Reshaping a minibinder against a chagasin domain protein

The starting design was an 89-residue minibinder that laid its first strand alongside a strand of its target, the proteinase inhibitor I42 chagasin domain-containing protein from a Chloroflexota bacterium. All structures and effects on binding here were computed, and none was tested by experiment.

The target: MTFSVSPSTAPPSPTGSIRPVSAGKGFGLIPDQDGQVVMVDADTDIIRLVLDDGWTWNVTADSAYLRLSSFGPLYGNGFTAQYWTFKLLQTGETKVSATGTPSCRSVSPPCDQPDRLYSVTIQTR

The starting binder: QPLFLGPPLDGPPSIWSFLIPFKLGGKKRTAKLKVKLDQKDPNKPPTVKLRFDGSSEGNEIEVPVEEFLKYPSASEFVAANQKELEKKQ

Structure prediction before any mutation:
Amino acid sequence: MTFSVSPSTAPPSPTGSIRPVSAGKGFGLIPDQDGQVVMVDADTDIIRLVLDDGWTWNVTADSAYLRLSSFGPLYGNGFTAQYWTFKLLQTGETKVSATGTPSCRSVSPPCDQPDRLYSVTIQTR
Amino acid sequence: QPLFLGPPLDGPPSIWSFLIPFKLGGKKRTAKLKVKLDQKDPNKPPTVKLRFDGSSEGNEIEVPVEEFLKYPSASEFVAANQKELEKKQ
């Protein structure tokens, strides 16, 4: 199974109370890894993709390996980004892909910025 | 641009790993960056550990998270520490 996400919504409000950090392991996928094969520890619980704001991203992953658990905006000191958090369901080799359409293409006059592609292959051991 | 840890560095999981490509002497290399958010000792701040991918864990650079956050990106943090990384090979 694959999935698609449209990030056109307003930033969501956090729900729930602040909780202690869990003891689990996460692995971060960042734009710098585009086109790479990354080695991820087999005991990793969560994989989080973080991509630049400024694009409308459509993210694709194989549901046999990765289950989307949350996504949304990511705000920081002087930056914004978008995140997708996946639960790692089984070990092996799988791919995370995304296509991005520039948000500035929807303004007047529209920009001529090209679409972006992102792809990373995850190998667990 | 600060790229990917997000504020705050809290939330599950408590240990995060990243593979950061960089160039050293014109060659492409990869660094492994590990962030541990869950510090049980209140006198020890959370830290970031950095090593060449494939090197032993005993050869890591360790800095406080707040020092790491002064860099606009993880790639720039790695680049700023490349000489120390070479010493640790």

Binder residues Ser14, Ile15 and Ser17 made backbone hydrogen bonds along the target stretch from Ser22 to Gly28. Binder Pro13 and Trp16 both rested against target Gly26 and Ile46, and binder Leu19 against target Phe27 and Val38. Farther along, binder Pro21 and Ser75 met target Asp32. Each variant was made from the best binder so far, the incumbent, and compared with it.

In the Pro2→Tyr/Trp16→Gln variant, the binder's predicted hold on the target was far weaker. Pro2 had touched target Phe79, and Trp16 had covered target Gly26, Phe27, Ile46 and Arg48. No reliable pose emerged. Losing the broad indole ring was a plausible cause, though the two changes were not separated.

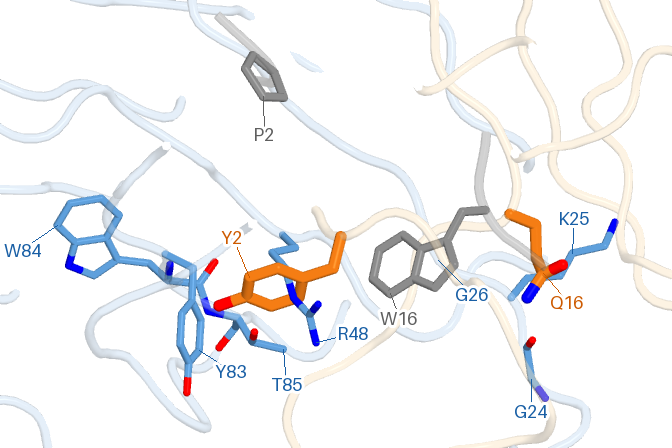
Pro2→Tyr/Trp16→Gln laid onto the earlier pose, with old side chains gray, new ones orange, and target residues including Gly26, Arg48 and Tyr83 blue. Dashes in these pictures mark polar contacts in a single prediction; a bond that most other predictions lack is treated as absent in the text.

The Pro21→Leu change severely compromised predicted affinity. Proline had sat against target Asp32, and with leucine the binder could not be placed with confidence. The compact ring, or its restraint on the backbone, may have mattered there.

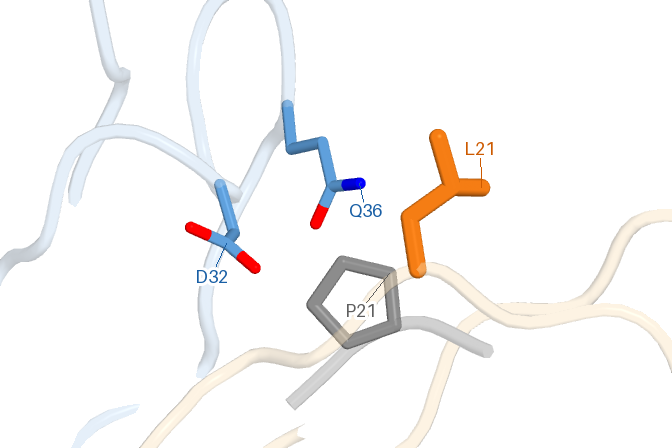
Pro21→Leu laid onto the earlier pose, near target Asp32 and Gln36.

Per the model, Pro12→Glu probably enhanced recognition of the target. Proline had only grazed target Ser22, whereas glutamate formed a salt bridge with target Arg48, a likely source of the gain. The pose shifted, giving up backbone bonds to target Gly24 and adding contacts with target Pro31, Phe79 and Tyr83. This variant became the incumbent.

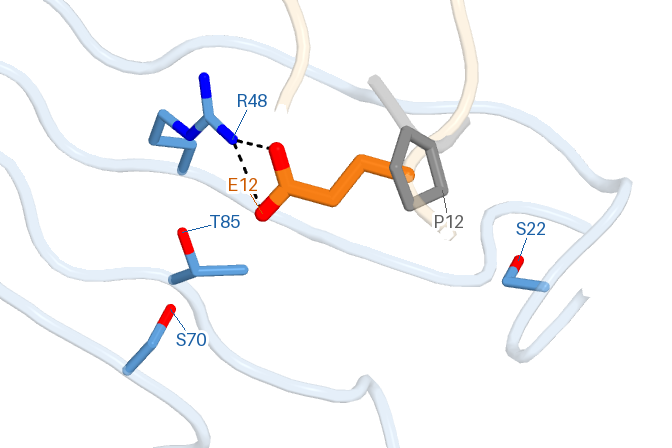
Pro12→Glu with target Ser22, Arg48, Ser70 and Thr85.

With Ala74→Val, the modeled hold was weaker. Alanine, in the binder's second helix, had made a backbone hydrogen bond to target Asp32. Valine kept no stable contact, the pose moved, and binder Ser75 lost its own backbone bond to that aspartate. A branched side chain may have fitted this helix poorly.

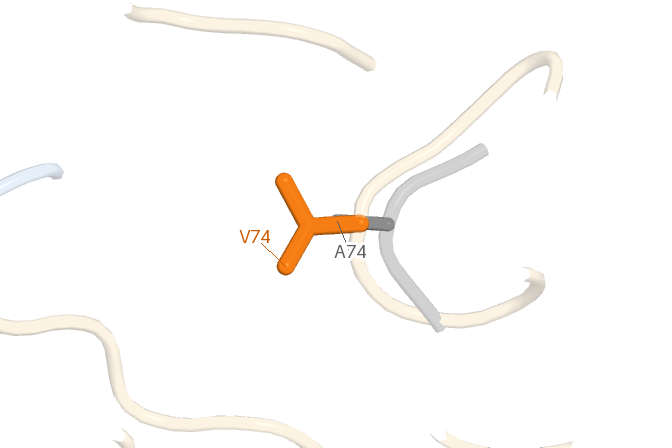
Ala74→Val, with the old binder laid onto the new pose and no target residue near enough to draw.

The Gly6→Leu/Leu19→Val pair boosted predicted affinity. Leu6 supplied a hydrophobic side chain against target Leu74, which glycine had scarcely reached. Val19 stayed on target Phe27, kept the backbone bond to target Gln33, and traded target Met39 for Val38, while binder Ile20 gained contact with target Asp32. Neither change could be credited alone, and both joined Glu12 in the incumbent.

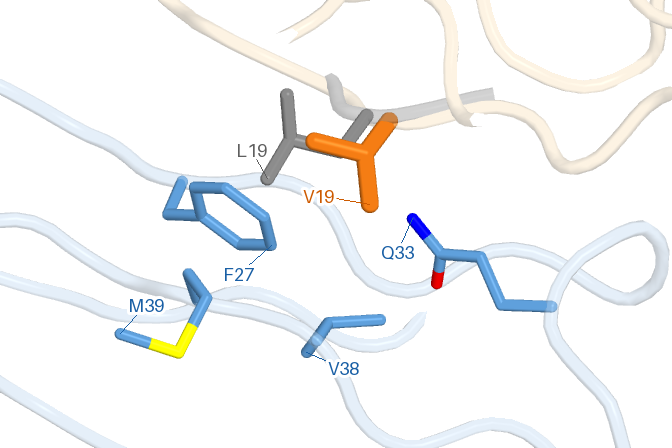
Leu19→Val with target Phe27, Gln33, Val38 and Met39.

In the Phe4→Tyr variant, the computed hold was weaker. The ring still lay on target Ile30, but binder Leu3 left target Pro31 and Asp52, and binder Ile20 left target Asp32. Accommodating the added hydroxyl may have disturbed the loop in this arrangement.

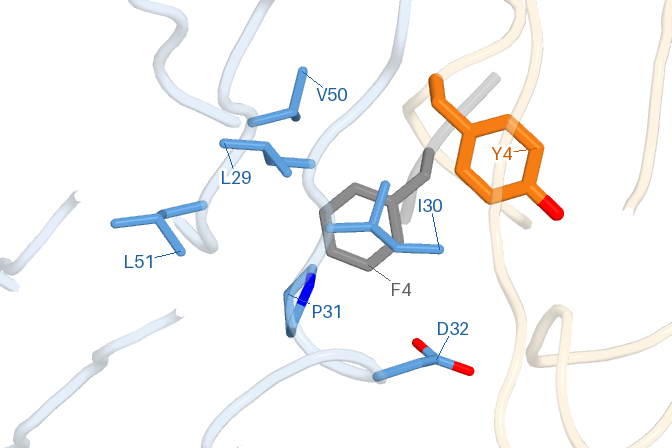
Phe4→Tyr near target Ile30, Pro31 and Val50.

The model suggested that Leu6→His/Glu12→Arg/Ser14→Tyr impaired recognition. His6 stayed on target Leu74 and added a backbone bond to target Arg48, and Tyr14 spread over target Gly24, Lys25 and Ile46. Arg12, however, turned toward target Val21, Ser22 and Ala23. Reversing that charge removed the salt bridge, which may have outweighed the additions.

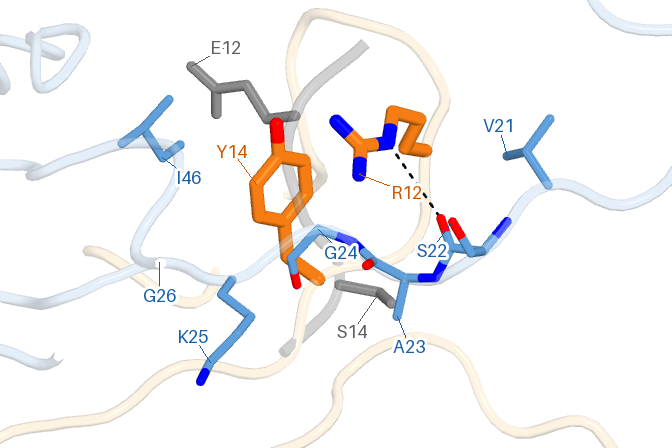
Glu12→Arg/Ser14→Tyr near target Val21, Ser22, Lys25 and Ile46, with the old binder laid onto the new pose.

The Phe4→Glu/Glu12→Met/Trp16→Tyr changes sharply reduced expected affinity. They put a charge where the binder had met target Ile30, removed the partner of target Arg48, and shrank the ring over target Gly26 and Phe27. With no trustworthy pose, the cost could not be divided among them.

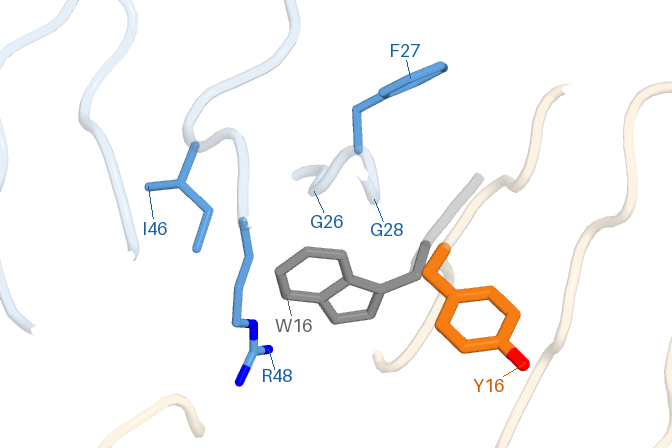
Trp16→Tyr laid onto the earlier pose, near target Gly26, Phe27, Ile46 and Arg48.

With Pro13→Arg, the predicted hold was far weaker. Arginine gained a salt bridge to target Asp45 but lost proline's contact with target Gly26. The pose shifted, pairing binder Asp10 with target Arg48 while shedding contacts with target Pro31, Asp52 and Tyr83. New charge pairs apparently could not replace the fit of the proline.

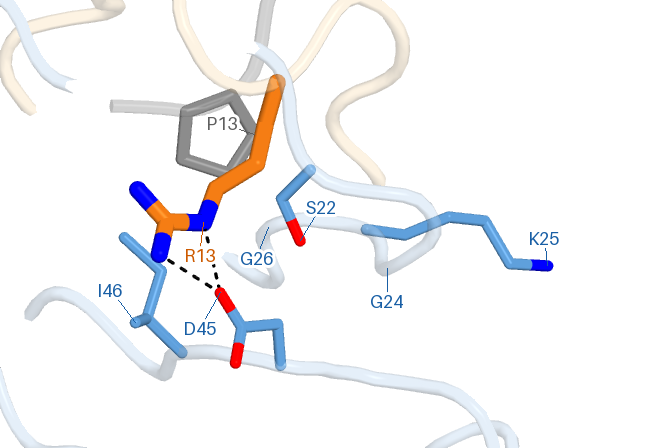
Pro13→Arg with target Gly24, Lys25, Gly26, Asp45 and Ile46.

The Pro13→Glu change also greatly compromised computed affinity. Proline had nestled against target Gly24, Lys25, Gly26 and Ile46, and glutamate gave no dependable pose. Since both charges fared badly, the site seemed to favor a small, rigid, nonpolar ring.

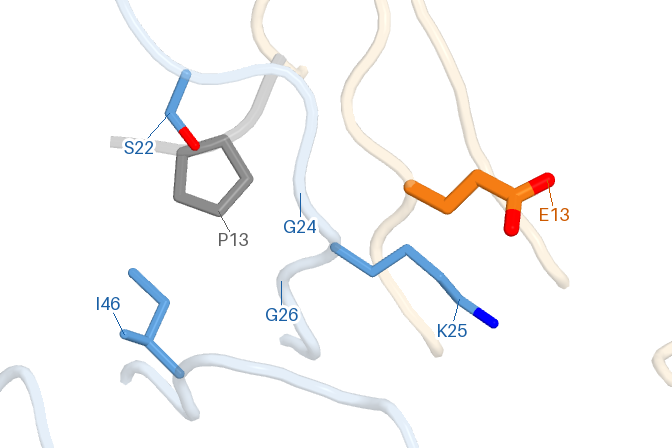
Pro13→Glu laid onto the earlier pose, near target Gly24, Lys25, Gly26 and Ile46.

Per the model, Pro8→Val/Ser73→Trp/Ser75→Asp probably impaired recognition severely. Pro8 had made no lasting contact and Ser73 had only brushed target Asp32, but Ser75 had hydrogen bonded to it. An aspartate there could repel the target's, although three changes and an unresolved pose left that a conjecture.

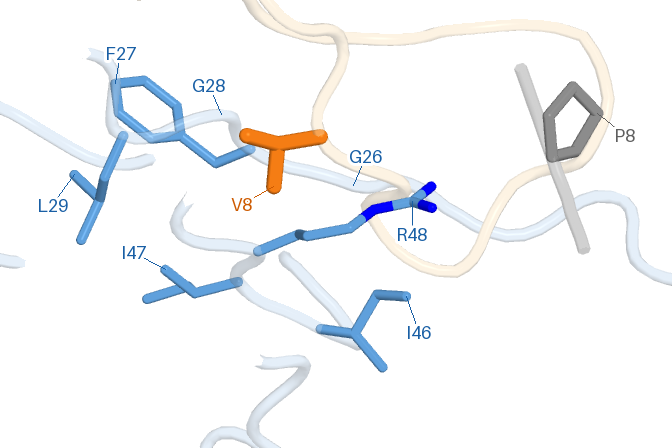
Pro8→Val laid onto the earlier pose, with target Phe27, Leu29, Ile46 and Arg48.

In the Val19→Leu/Gln39→Glu variant, the modeled hold was weaker. Leucine kept valine's contacts and added target Met39, while binder Ile20 slipped off target Asp32. Binder position 39 had no persistent contact before or after. The contacts offered no clear explanation.

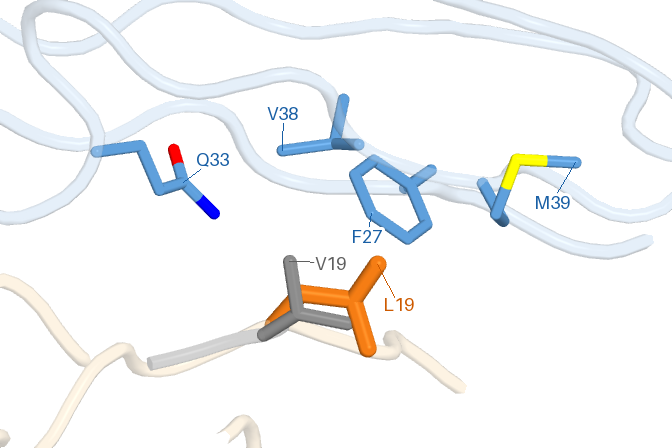
Val19→Leu with target Phe27, Gln33, Val38 and Met39.

The Phe4→Thr/Asp38→Phe pair cut predicted affinity steeply. Threonine still touched target Ile30 and added target Val50, but binder Leu3 lost target Pro31 and Asp52, and binder Val19 lost target Val38. Binder position 38 stayed out of steady contact. Either the missing ring at position 4 or an effect of Phe38 on the binder's fold could have been responsible.

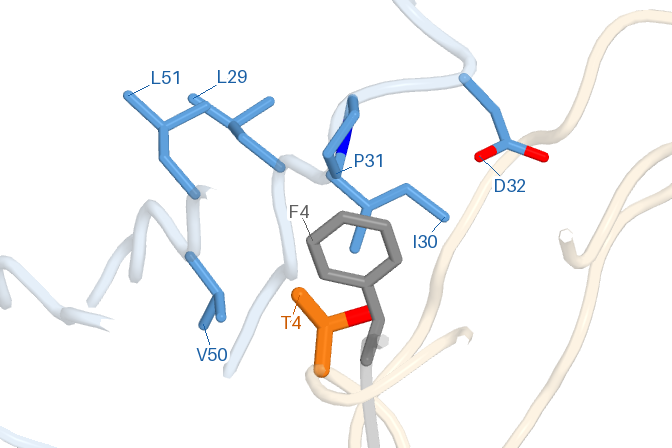
Phe4→Thr near target Ile30, Pro31 and Val50.

By the model's estimate, Leu3→Ile/Ser17→Gly greatly impaired recognition. Leu3 had leaned on target Pro31 and Asp52, while Ser17 had paired with the backbone of target Gly26 and Gly28 and touched Phe27 between them. No convincing pose remained. Glycine can make the same backbone bonds, but its flexibility may have loosened the strand.

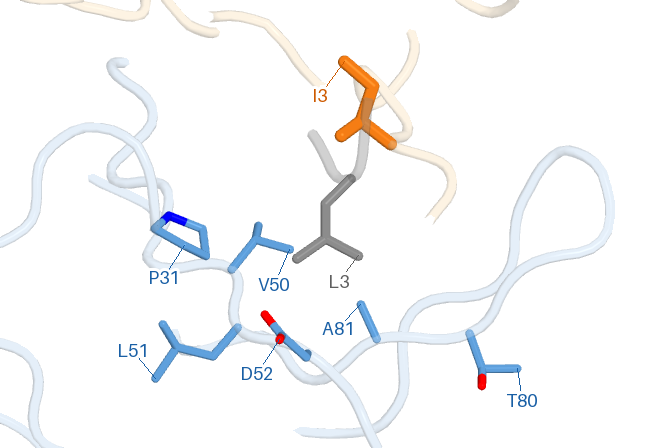
Leu3→Ile laid onto the earlier pose, near target Pro31, Val50 and Asp52.

With Glu12→His, the expected hold was weaker. Histidine made a backbone bond to target Ser22 but gave up target Ile46 and the salt bridge to target Arg48. Binder Phe4 and Pro8 picked up contacts with that arginine, apparently without making up the loss. This single change strengthened the case for a negative charge at position 12.

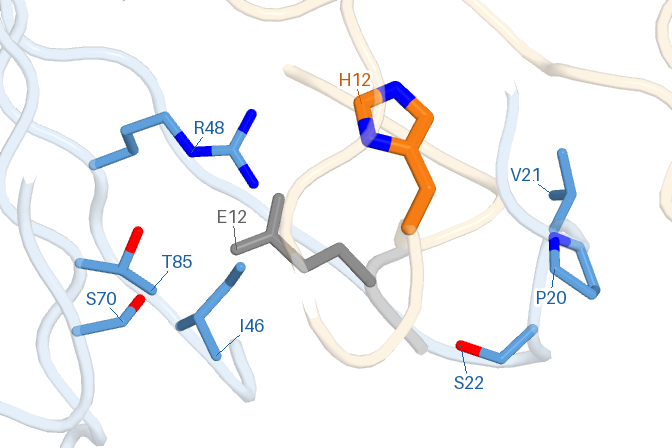
Glu12→His with target Ser22, Ile46 and Arg48.

The Val19→Ala/Ile20→Pro pair badly compromised modeled affinity. Alanine kept the backbone bond to target Gln33 but no longer reached target Phe27 or Val38, and proline lost isoleucine's contact with target Asp32. The pose shifted, and a salt bridge from binder Lys32 to target Asp41 broke. Lost hydrophobic contact and a proline within the strand could both have contributed.

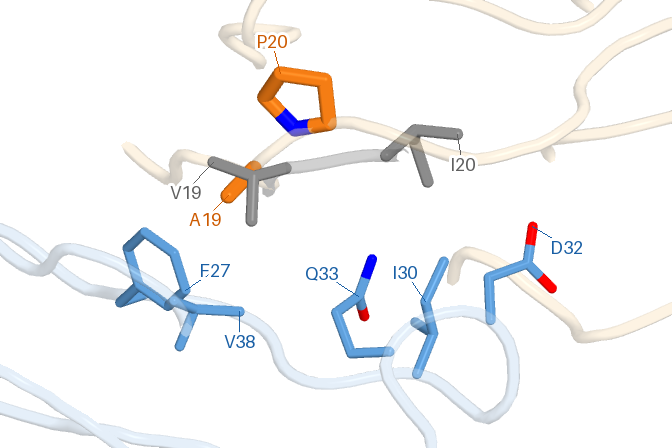
Val19→Ala/Ile20→Pro with target Phe27, Asp32, Gln33 and Val38.

Per the model, Gln1→Asn/Leu6→Phe/Val19→Met probably impaired recognition. The shorter Asn1 lost target Asn77 and only skimmed target Phe79, and Phe6 lay on target Arg48 instead of Leu74. Met19 retained valine's contacts and added target Met39. Looser packing near the binder's amino terminus was one possible reading.

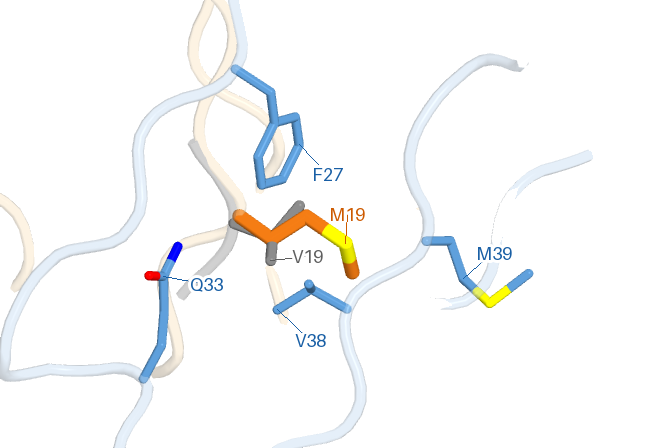
Val19→Met with target Phe27, Gln33, Val38 and Met39.

In the Phe4→Tyr/Val19→Leu/Leu37→Trp variant, the predicted hold was stronger. Tyr4 left target Ile30 for target Leu74, Gly76 and Phe79, a surface suited to an aromatic ring, and binder Pro2 also settled on that phenylalanine. Leu19 added target Met39, while Trp37, like the leucine before it, made no sustained contact. Tyr4 alone, and Leu19 together with Glu39, had fared worse earlier, so the gain may have depended on the combination or on an indirect effect of Trp37. All three changes were kept.

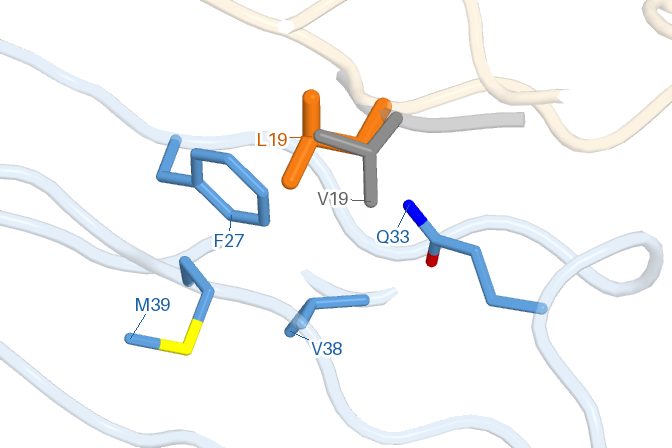
Val19→Leu beside target Phe27, Gln33, Val38 and Met39.

The Ile15→Glu/Gly25→Asn pair strongly compromised predicted affinity. Glu15 kept the backbone bond to target Gly26, binder position 25 still had no stable contact, and binder Leu3 regained target Pro31, so the contacts did not explain the drop. Replacing a strand-favoring isoleucine or a flexible loop glycine might have strained the binder itself.

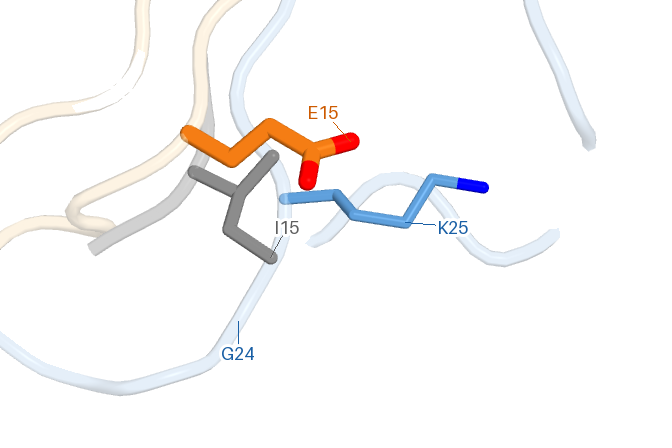
Ile15→Glu near target Gly24 and Lys25.

The best design overall was therefore the incumbent carrying Phe4→Tyr/Gly6→Leu/Pro12→Glu/Leu37→Trp, with position 19 back at its original leucine. It was predicted to bind far better than the start, with a confidently modeled interface.

The final binder: QPLYLLPPLDGEPSIWSFLIPFKLGGKKRTAKLKVKWDQKDPNKPPTVKLRFDGSSEGNEIEVPVEEFLKYPSASEFVAANQKELEKKQ

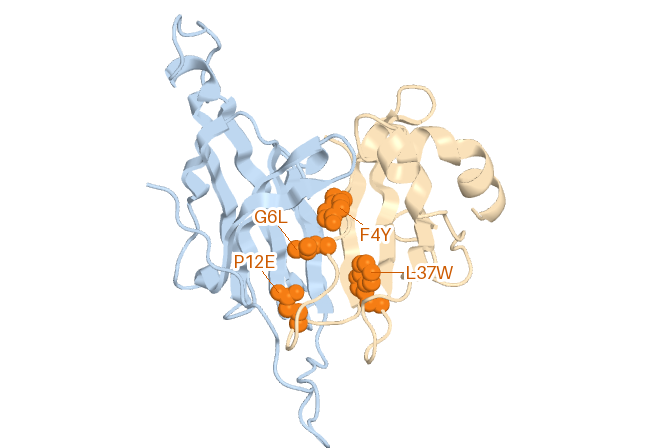
The whole final complex, with the target pale blue, the binder pale orange, and side chains that differ from the start as orange spheres.

What the predictions favored was, first, a binder strand paired through the backbone of positions 15 and 17 with target Gly26 and Gly28. Around it they favored a compact proline at 13, the broad ring of Trp16, and a hydrophobic residue at 19 large enough to reach target Phe27 and Val38, although the evidence for the last two came from combined changes. The clearest improvement was glutamate at 12, facing target Arg48. Binder Pro21, a small Ala74 and a hydrogen-bonding Ser75 suited the region around target Asp32, and in the final combination binder Tyr4 and Leu6 covered the hydrophobic patch at target Leu74 and Phe79.

The predictions argued against either charge at binder position 13, giving up the acid at 12, leucine at 21 and valine at 74. Less directly, they discouraged an acid at 75 and the introduction of glutamate, glycine or proline at strand positions 15, 17 and 20, respectively. Extra contacts, even salt bridges, did not reliably help when they came at the expense of the existing fit.